# Designing a minibinder for an Electrothrix PIN domain protein

The target is a putative nucleic acid-binding protein from Electrothrix that contains a PIN domain.

Target sequence: MIFFDTNVLVYAAITQDVNKQKISDRLIEEAVRDGTMTLSPLVISEFVFVLSKLKISRELIEAALALYEPFAKNAIEPSMVFEAAALCNDLGRGKSINDAVHLKFAEQYCRKIVTFDSDFKMFKKYSDCHIEILSV

Starting binder sequence: MSRRRRARFLRLLRLLRALVRLQRDAEDGDDDDEEDEAEVRRSAARELGLDPEEVERISFKELVKEFVEFIRRFF

Folding the sequences together gives this model.
């Protein structure tokens, strides 16, 4: 199972960077084909927020949610949030709470995280989950 | 999700991206989008199983509603 960070979904949906979009499409296509794509409810929430800020219509946001809903089947447990908060406190990185929740969710359900966010680099030594930081 | 549903998902995702692009381009007032819109509408007619002539006539908002309704029935 592969956890997809929100930025991968955004690059696939919105043409901002053609090369990052191509990478995102390939990874999503492979994971959907293999049945390994995993999203969390937090990724869905962040995706809606980003699309809303980009002024994407309500109807198109609804379509995007309907497409991705089958991959967001698992809840975020309170223990994941408390463990994420503890990790952020230990690192002095309180602003990284959502990324830390992504990490704790992925540790439960996945073996791998894919993201363009280089800030995930700091988590590599605190998790057995393989963190792949994507670049062009 | 079945293999057939996974293959259809990828086509619907590409259609979603094309519709998002058209919405954003329309807000920018780019006239070159008329040829792209016709191509996206033909693709939408194929993917959604709609009459191509009807898809050419309906508004963009109506097309997006047809897309949402199709996804809701499909999943």
């Amino acid at each position: 199972m592969i956890f997809f960070d929100t930025n991968v979904l955004v690059y696939a949906a919105i043409t901002q960077d053609v090369n990052k979009q191509k990478i995102s499409d390939r990874l999503i296509e492979e994971a959907v084909r293999d049945g390994t794509m995993t999203l969390s409810p937090l990724v869905i929430s962040e995706f809606v927020f980003v699309l809303s800020k980009l002024k994407i219509s309500r109807e198109l946001i609804e379509a995007a949610l309907a497409l991705y809903e089958p991959f967001a089947k698992n809840a975020i447990e309170p223990s994941m949030v408390f463990e994420a908060a503890a990790l952020c406190n230990d690192l002095g990185r309180g602003k990284s709470i959502n990324d830390a929740v992504h990490l704790k969710f992925a540790e439960q359900y996945c073996r791998k995280i894919v993201t363009f966010d280089s800030d995930f680099k700091m988590f590599k030594k605190y998790s057995d989950c393989h963190i792949e930081i994507l670049s062009v | 999700m079945s293999r057939r549903r996974r293959a259809r998902f990828l086509r619907l995702l590409r259609l979603l991206r094309a519709l998002v692009r058209l919405q954003r381009d329309a807000e920018d007032g780019d006239d070159d989008d008329e040829e792209d819109e016709a191509e996206v509408r033909r693709s939408a007619a194929r993917e959604l199983g709609l009459d191509p002539e009807e898809v050419e006539r309906i508004s963009f908002k109506e097309l997006v509603k047809e897309f949402v309704e199709f996804i809701r029935r499909f999943f």

Every structure and effect on binding described here is a computed prediction, presumably reasonable but never measured.

## Helix 1 and its neighbours on helix 4

The first step changes the binder's arginine 6 to glutamate, and engagement with the target likely remains steady. Arg6, in helix 1, rests against target Val32 and Arg33 and hydrogen-bonds to their backbone. Glu6 keeps the packing without the bonds, which suggests that they contribute little. The starting design remains the reference, the best design so far, on which each step is built and against which it is judged.

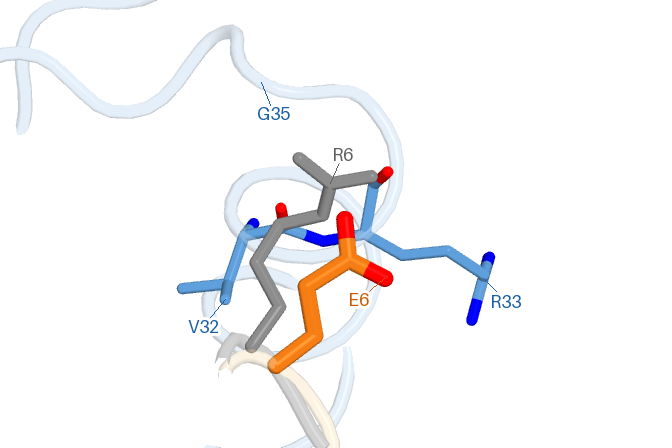
Arginine 6 to glutamate beside target Val32, Arg33 and Gly35, with the old side chain gray, the new one orange and target residues blue. Each close-up shows one of several predicted models, with close polar atoms joined by dashes; a bond that most other predictions lack is treated as absent in the text.

In silico, changing leucine 13 to threonine and phenylalanine 67 to arginine should lower affinity sharply. In the reference, Leu13 on helix 1 meets target Tyr68, and Phe67 on helix 4 meets target Ala63. The variant cannot be placed reliably on the target. Both changes put polar groups into hydrophobic contacts, a plausible cause, but their effects cannot be separated. Neither is kept.

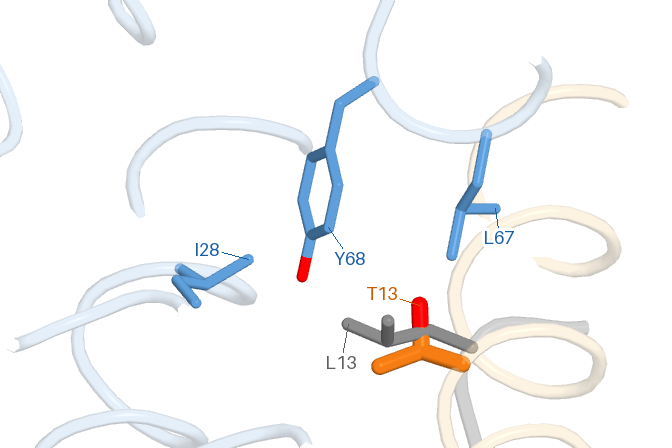
Leucine 13 to threonine, with target Ile28, Leu67 and Tyr68.

Following the changes of arginine 17 to lysine and arginine 24 to lysine, the modelled complex shows essentially unchanged binding. Lys17 preserves the contact with target Gln21 and the salt bridge to Asp25. Lys24 still touches target Ile56 and adds a hydrogen bond to the Leu54 backbone, while binder Val20 loses contact with Ile56. A long, positive side chain seems sufficient at both helix 1 sites, and the reference stands.

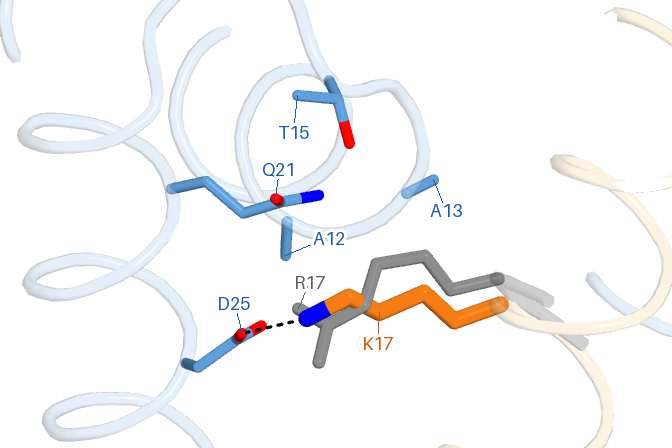
Arginine 17 to lysine, with target Ala12, Ala13, Thr15, Gln21 and Asp25.

Applied to this binder, phenylalanine 9 to tyrosine is predicted to be neutral. Phe9 lies among target Val32, Leu67, Tyr68 and Phe71. Tyrosine gives up the Tyr68 contact but hydrogen-bonds to the Leu67 backbone. Elsewhere, binder Arg17 gains contacts, including a salt bridge to target Glu29, while binder Met1, Arg6 and Leu12 lose some packing. Gains and losses may cancel, and the change is not retained.

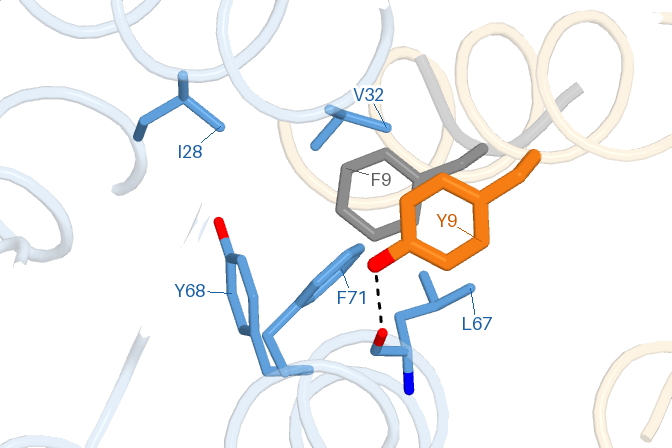
Phenylalanine 9 to tyrosine, with target Ile28, Val32, Leu67, Tyr68 and Phe71.

## The surface around target Leu60 and Leu67

With leucine 16 changed to histidine, engagement with the target likely intensifies. Leu16, midway along helix 1, contacts target Ala64 and Leu67. His16 keeps both, reaches Ala63 and hydrogen-bonds to the backbone of target Leu60. Binder Arg14 also gains a salt bridge to target Asp25. Histidine may suit this site because its flat ring can lie against small hydrophobic residues while a ring nitrogen bonds to the main chain. This variant becomes the reference.

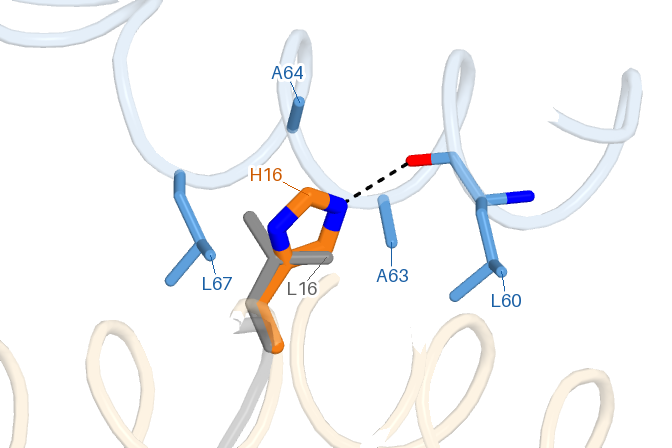
Leucine 16 to histidine, with target Leu60, Ala63, Ala64 and Leu67.

In silico, leucine 12 to arginine should lower affinity for the target. Leu12 sits against target Leu67, which Arg12 only grazes. Binder Arg6 also loses its hydrogen bond to target Val32, and Arg14 its salt bridge to target Asp25. A charged side chain is probably a poor partner for this nonpolar surface, and Leu12 stays.

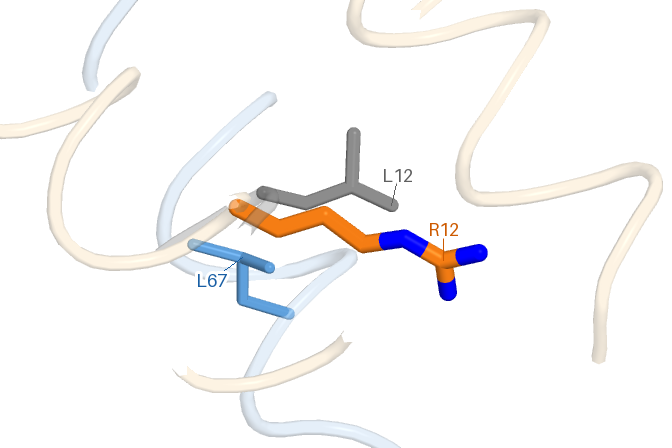
Leucine 12 to arginine beside target Leu67.

After glutamine 23 is changed to asparagine and arginine 72 to leucine, the computed complex shows severely impaired binding. The shorter Asn23 keeps its hydrogen bond to the target Ser57 backbone and its contacts with Ile56 and Leu60, but no longer bonds to Lys55 or packs against Ser57. On helix 4, Leu72 cannot replace the salt bridge from Arg72 to target Glu62, and binder Val68 loses contact with that glutamate too. Either set of losses could be responsible, and both changes are discarded.

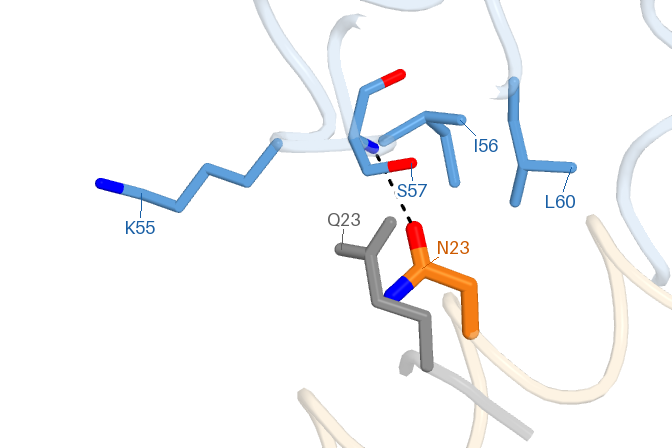
Glutamine 23 to asparagine, with target Lys55, Ile56, Ser57 and Leu60.

## The flanks of the interface

Arginine 24 to tryptophan is predicted to be detrimental to binding. Arg24 leans on target Ile56. The larger Trp24 does the same, while also reaching target Ile14 and hydrogen-bonding to the Leu54 backbone. These contacts do not explain the decline, a reminder that a larger interface need not be a better one. Arg24 is retained.

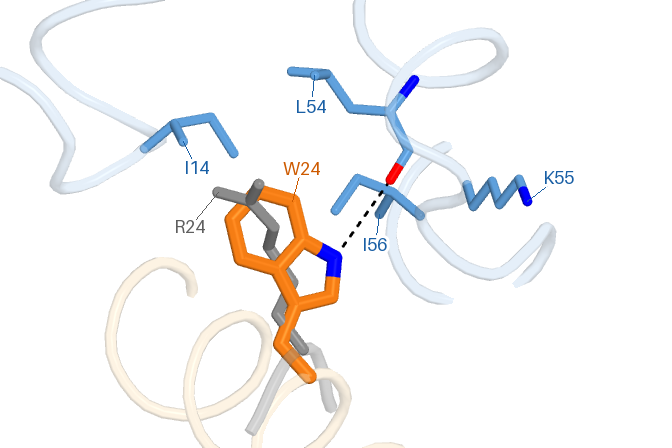
Arginine 24 to tryptophan, with target Ile14, Leu54, Lys55 and Ile56.

When arginine 14 is changed to valine, engagement with the target likely fades dramatically. Arg14 forms a salt bridge with target Asp25 in the reference, whereas the variant has no dependable bound arrangement. Valine removes the positive charge, and its branching close to the backbone is less favorable in a helix, so lost attraction and a less stable helix 1 may both contribute. The reference keeps Arg14.

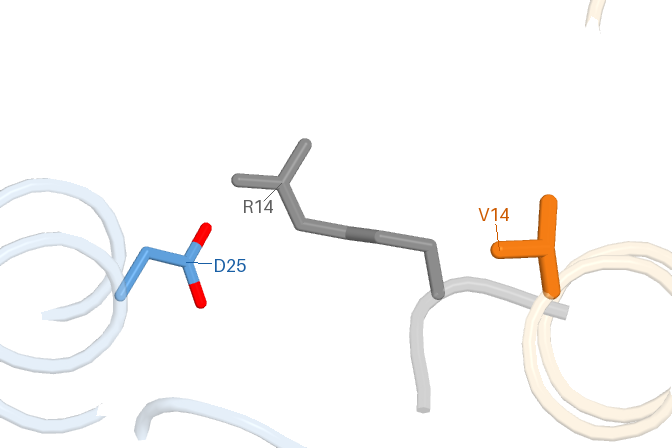
Arginine 14 to valine near target Asp25, with the variant laid onto the reference's pose.

In silico, phenylalanine 75 to isoleucine should not appreciably alter affinity. Either side chain, at the binder's C-terminus, rests on target Pro70. This contact apparently has no need of an aromatic ring, and the reference is unchanged.

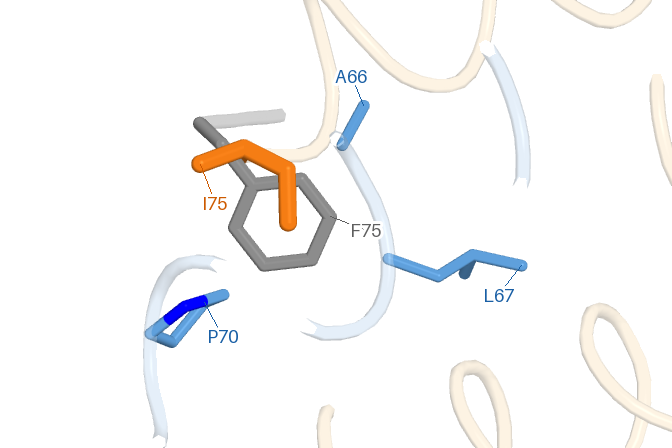
Phenylalanine 75 to isoleucine, with target Ala66, Leu67 and Pro70.

Following the changes of glutamate 27 to tryptophan and phenylalanine 60 to glutamate, the modelled complex shows impaired binding. Glu27 on helix 1 only brushes target Lys55, and neither Phe60 on helix 4 nor either replacement makes a lasting target contact. The losses appear elsewhere: binder Gln23 gives up its bond to target Lys55 and its packing against Ile56, and binder Val64 parts from target Glu59. The effect may be indirect, perhaps through altered packing within the binder. Both changes are dropped.

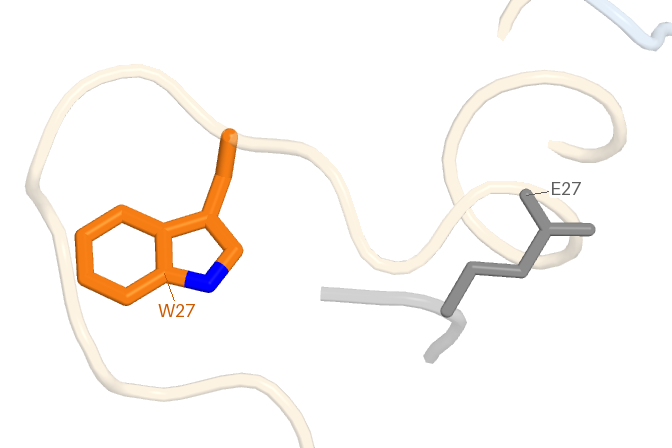
Glutamate 27 to tryptophan, with the old binder laid onto the new pose and no target residue near enough to draw.

Applied together, alanine 7 to glutamate and valine 68 to leucine are predicted to be beneficial for binding. Ala7 has no stable target contact, but Glu7 forms a salt bridge with target Arg33, against which binder Leu10 now also packs. On helix 4, the longer Leu68 keeps the contacts with target Glu62 and Ala63 and extends to Glu59. Binder Val20, Ile71 and Arg72 each lose some packing. Charge pairing and added reach could both help, though neither is tested alone. The variant, which also carries His16, becomes the reference.

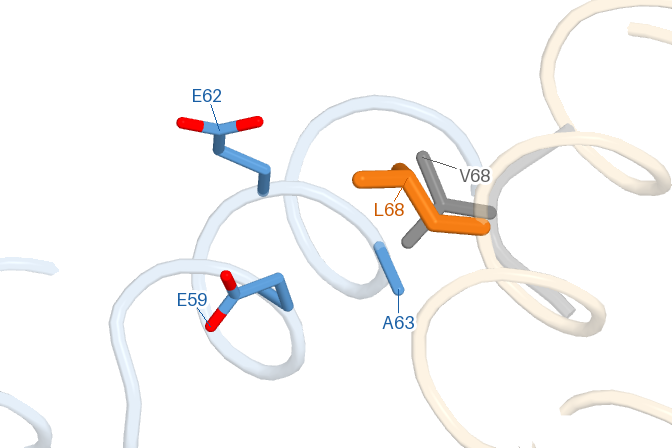
Valine 68 to leucine, with target Glu59, Glu62 and Ala63.

With aspartate 32 changed to serine and lysine 65 to glutamine, engagement likely holds steady. Binder position 32 lies in a loop and makes no persistent target contact with either side chain, while Lys65 and Gln65 alike only skim target Glu59. These charges seem too peripheral to matter much, and neither change is carried forward.

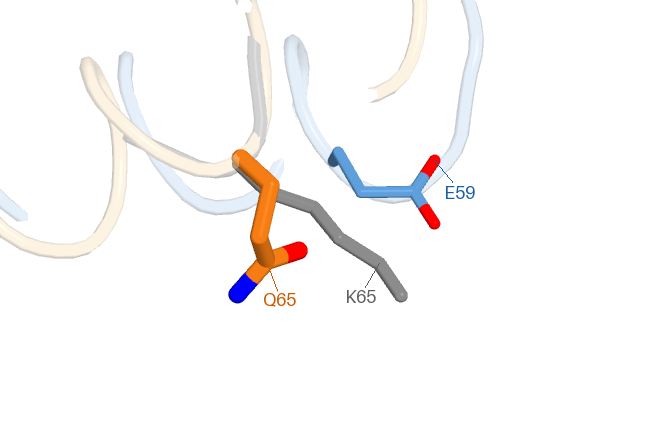
Lysine 65 to glutamine beside target Glu59.

## Packing along the two helices

In silico, changing arginine 6 to lysine and isoleucine 71 to threonine should leave affinity about the same. Lys6 still lies against target Val32 and Arg33 but hydrogen-bonds only to the Arg33 backbone. The smaller Thr71 keeps target Leu67 and loses Ala66. Binder Val20 regains target Leu60, while His16 loses target Ala63. Both changed positions appear to tolerate modest trimming, and the reference stands.

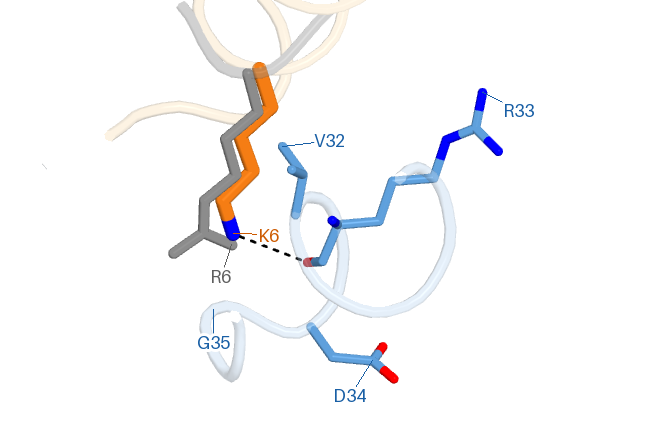
Arginine 6 to lysine, with target Val32, Arg33, Asp34 and Gly35.

Following the changes of glutamine 23 to asparagine and valine 64 to alanine, predicted binding is about the same. Asn23 again loses the bond to target Lys55 while keeping the one to the Ser57 backbone. Ala64 loses target Glu59 but still touches target Leu60, which binder Phe60 now reaches as well. Because asparagine is tolerated here, its earlier partner, arginine 72 to leucine, becomes the likelier cause of that step's large decline, although the surrounding sequence differs. Neither change is adopted.

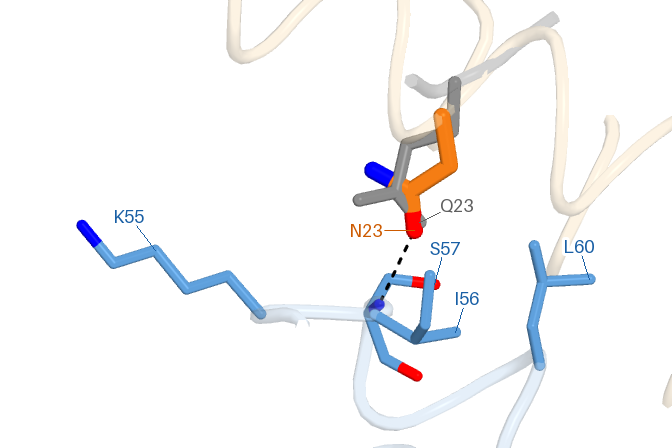
Glutamine 23 to asparagine beside target Lys55, Ile56, Ser57 and Leu60.

Leucine 10 to isoleucine, combined with valine 20 to isoleucine, is predicted to be neutral for binding. Ile10 meets target Glu29, Val32 and Arg33 just as leucine does, and Ile20 adds target Leu60 to the existing Ile56 contact. Nearby, binder Leu13 gains packing, Phe9 and His16 lose some, and Arg6 loses a hydrogen bond. Exchanging similar aliphatic side chains seems merely to redistribute contacts, and the reference is kept.

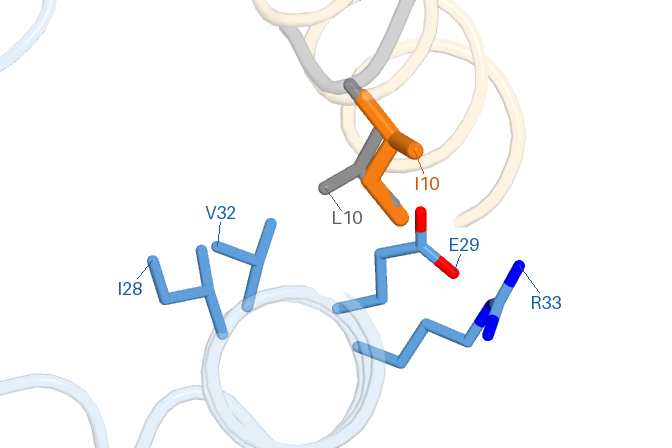
Leucine 10 to isoleucine, with target Ile28, Glu29, Val32 and Arg33.

## The target helix from Gln21 to Arg33

When arginine 17 is changed to serine, engagement with the target likely fades. In the current reference, Arg17 packs against target Ala13 and Gln21, hydrogen-bonds to Gln21 and the Ala12 backbone, and forms a salt bridge with Asp25. Ser17 keeps those hydrogen bonds and adds one to the Ala13 backbone, but loses the salt bridge and the Gln21 packing. Since lysine preserves both in an earlier, neutral step, length and positive charge probably matter here. Arg17 stays.

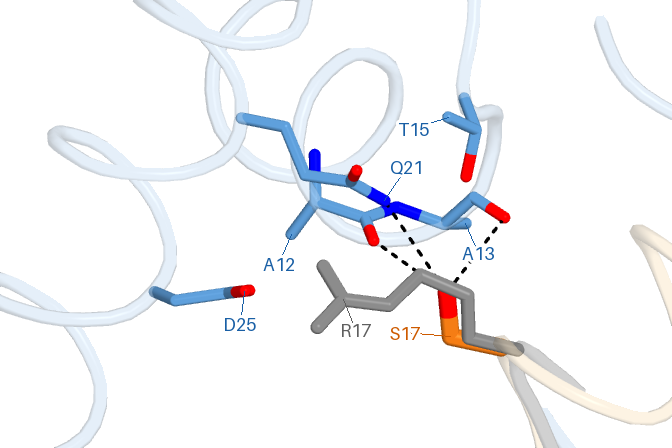
Arginine 17 to serine, with target Ala12, Ala13, Thr15, Gln21 and Asp25.

In silico, arginine 17 to glycine should also lower affinity. Gly17 makes only glancing contact with target Ala13, and the arginine's salt bridge and hydrogen bonds disappear. Binder Arg14 also comes close to the like-charged target Arg33. The result fits the proposed need for a long, positive side chain, and glycine may additionally loosen the helix. The change is set aside.

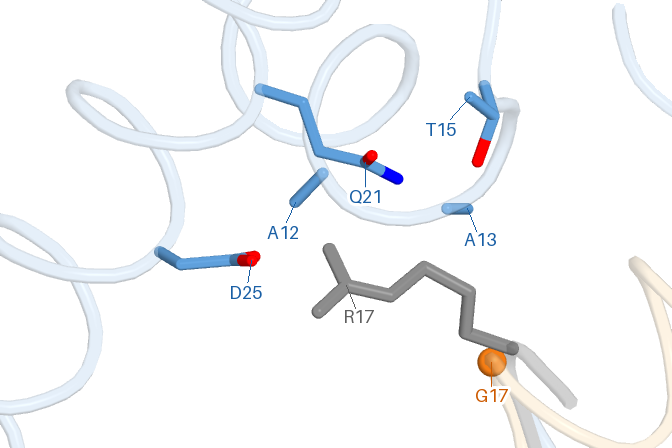
Arginine 17 to glycine, with target Ala12, Ala13, Thr15, Gln21 and Asp25.

Following the changes of arginine 6 to tyrosine and phenylalanine 67 to leucine, predicted binding is greatly impaired. In the reference, Arg6 engages target Val32 and Arg33, and Phe67 meets target Ala63. The variant's placement is too uncertain to assign new contacts. Position 6 tolerates glutamate and lysine, whereas both steps that replace Phe67 fare very badly, so suspicion falls on the loss of phenylalanine. Phe67 is never changed alone, however, and a bulky Tyr6 could also be at fault. Neither change is kept.

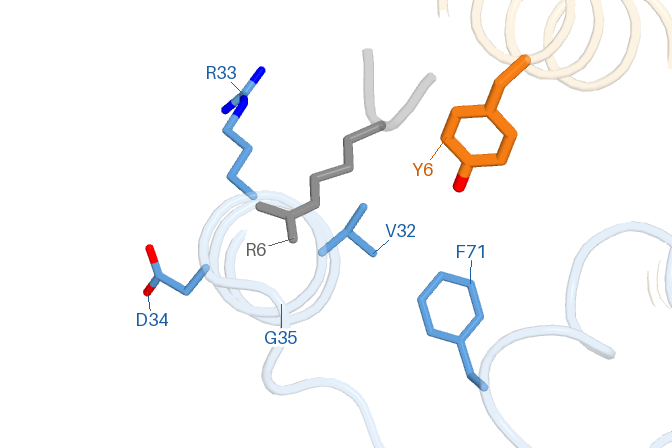
Arginine 6 to tyrosine near target Val32, Arg33, Asp34, Gly35 and Phe71, with the variant laid onto the reference's pose.

## The whole interface

The best design carries leucine 16 to histidine, alanine 7 to glutamate and valine 68 to leucine. It is predicted to bind far better than the starting design, and its interface is modelled with confidence.

Final binder sequence: MSRRRRERFLRLLRLHRALVRLQRDAEDGDDDDEEDEAEVRRSAARELGLDPEEVERISFKELVKEFLEFIRRFF

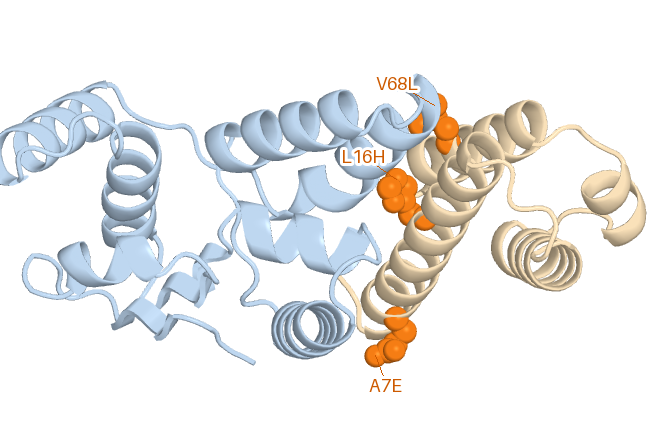
The whole final complex, with the target pale blue, the binder pale orange and side chains that differ from the start as orange spheres.

The predictions favor a binder that covers the target's nonpolar surface around Ala63, Leu67 and Tyr68. Binder Phe9 and Leu13 on helix 1 and Phe67 and Leu68 on helix 4 supply hydrophobic packing. At position 16, histidine is preferred to leucine, probably because it combines packing with a hydrogen bond to the target Leu60 backbone.

Around this patch, the predictions favor complementary charges. Long, positive side chains at binder positions 14 and 17 face target Asp25, with Arg14 also reaching Glu29, and single changes support both positions. Binder Glu7 opposite target Arg33 and binder Arg72 opposite target Glu62 also appear useful, although that evidence, like the evidence for Leu13, Phe67 and Leu68, comes from paired changes. Binder positions 9, 10, 20 and 75 accept similar side chains with little predicted effect.

The predictions argue against short, uncharged residues at binder positions 14 and 17, arginine at 12 and tryptophan at 24. Less certainly, they warn against making position 13 polar, replacing Phe67 or Arg72, or drastically changing positions 27 and 60, which may support the interface while scarcely touching the target.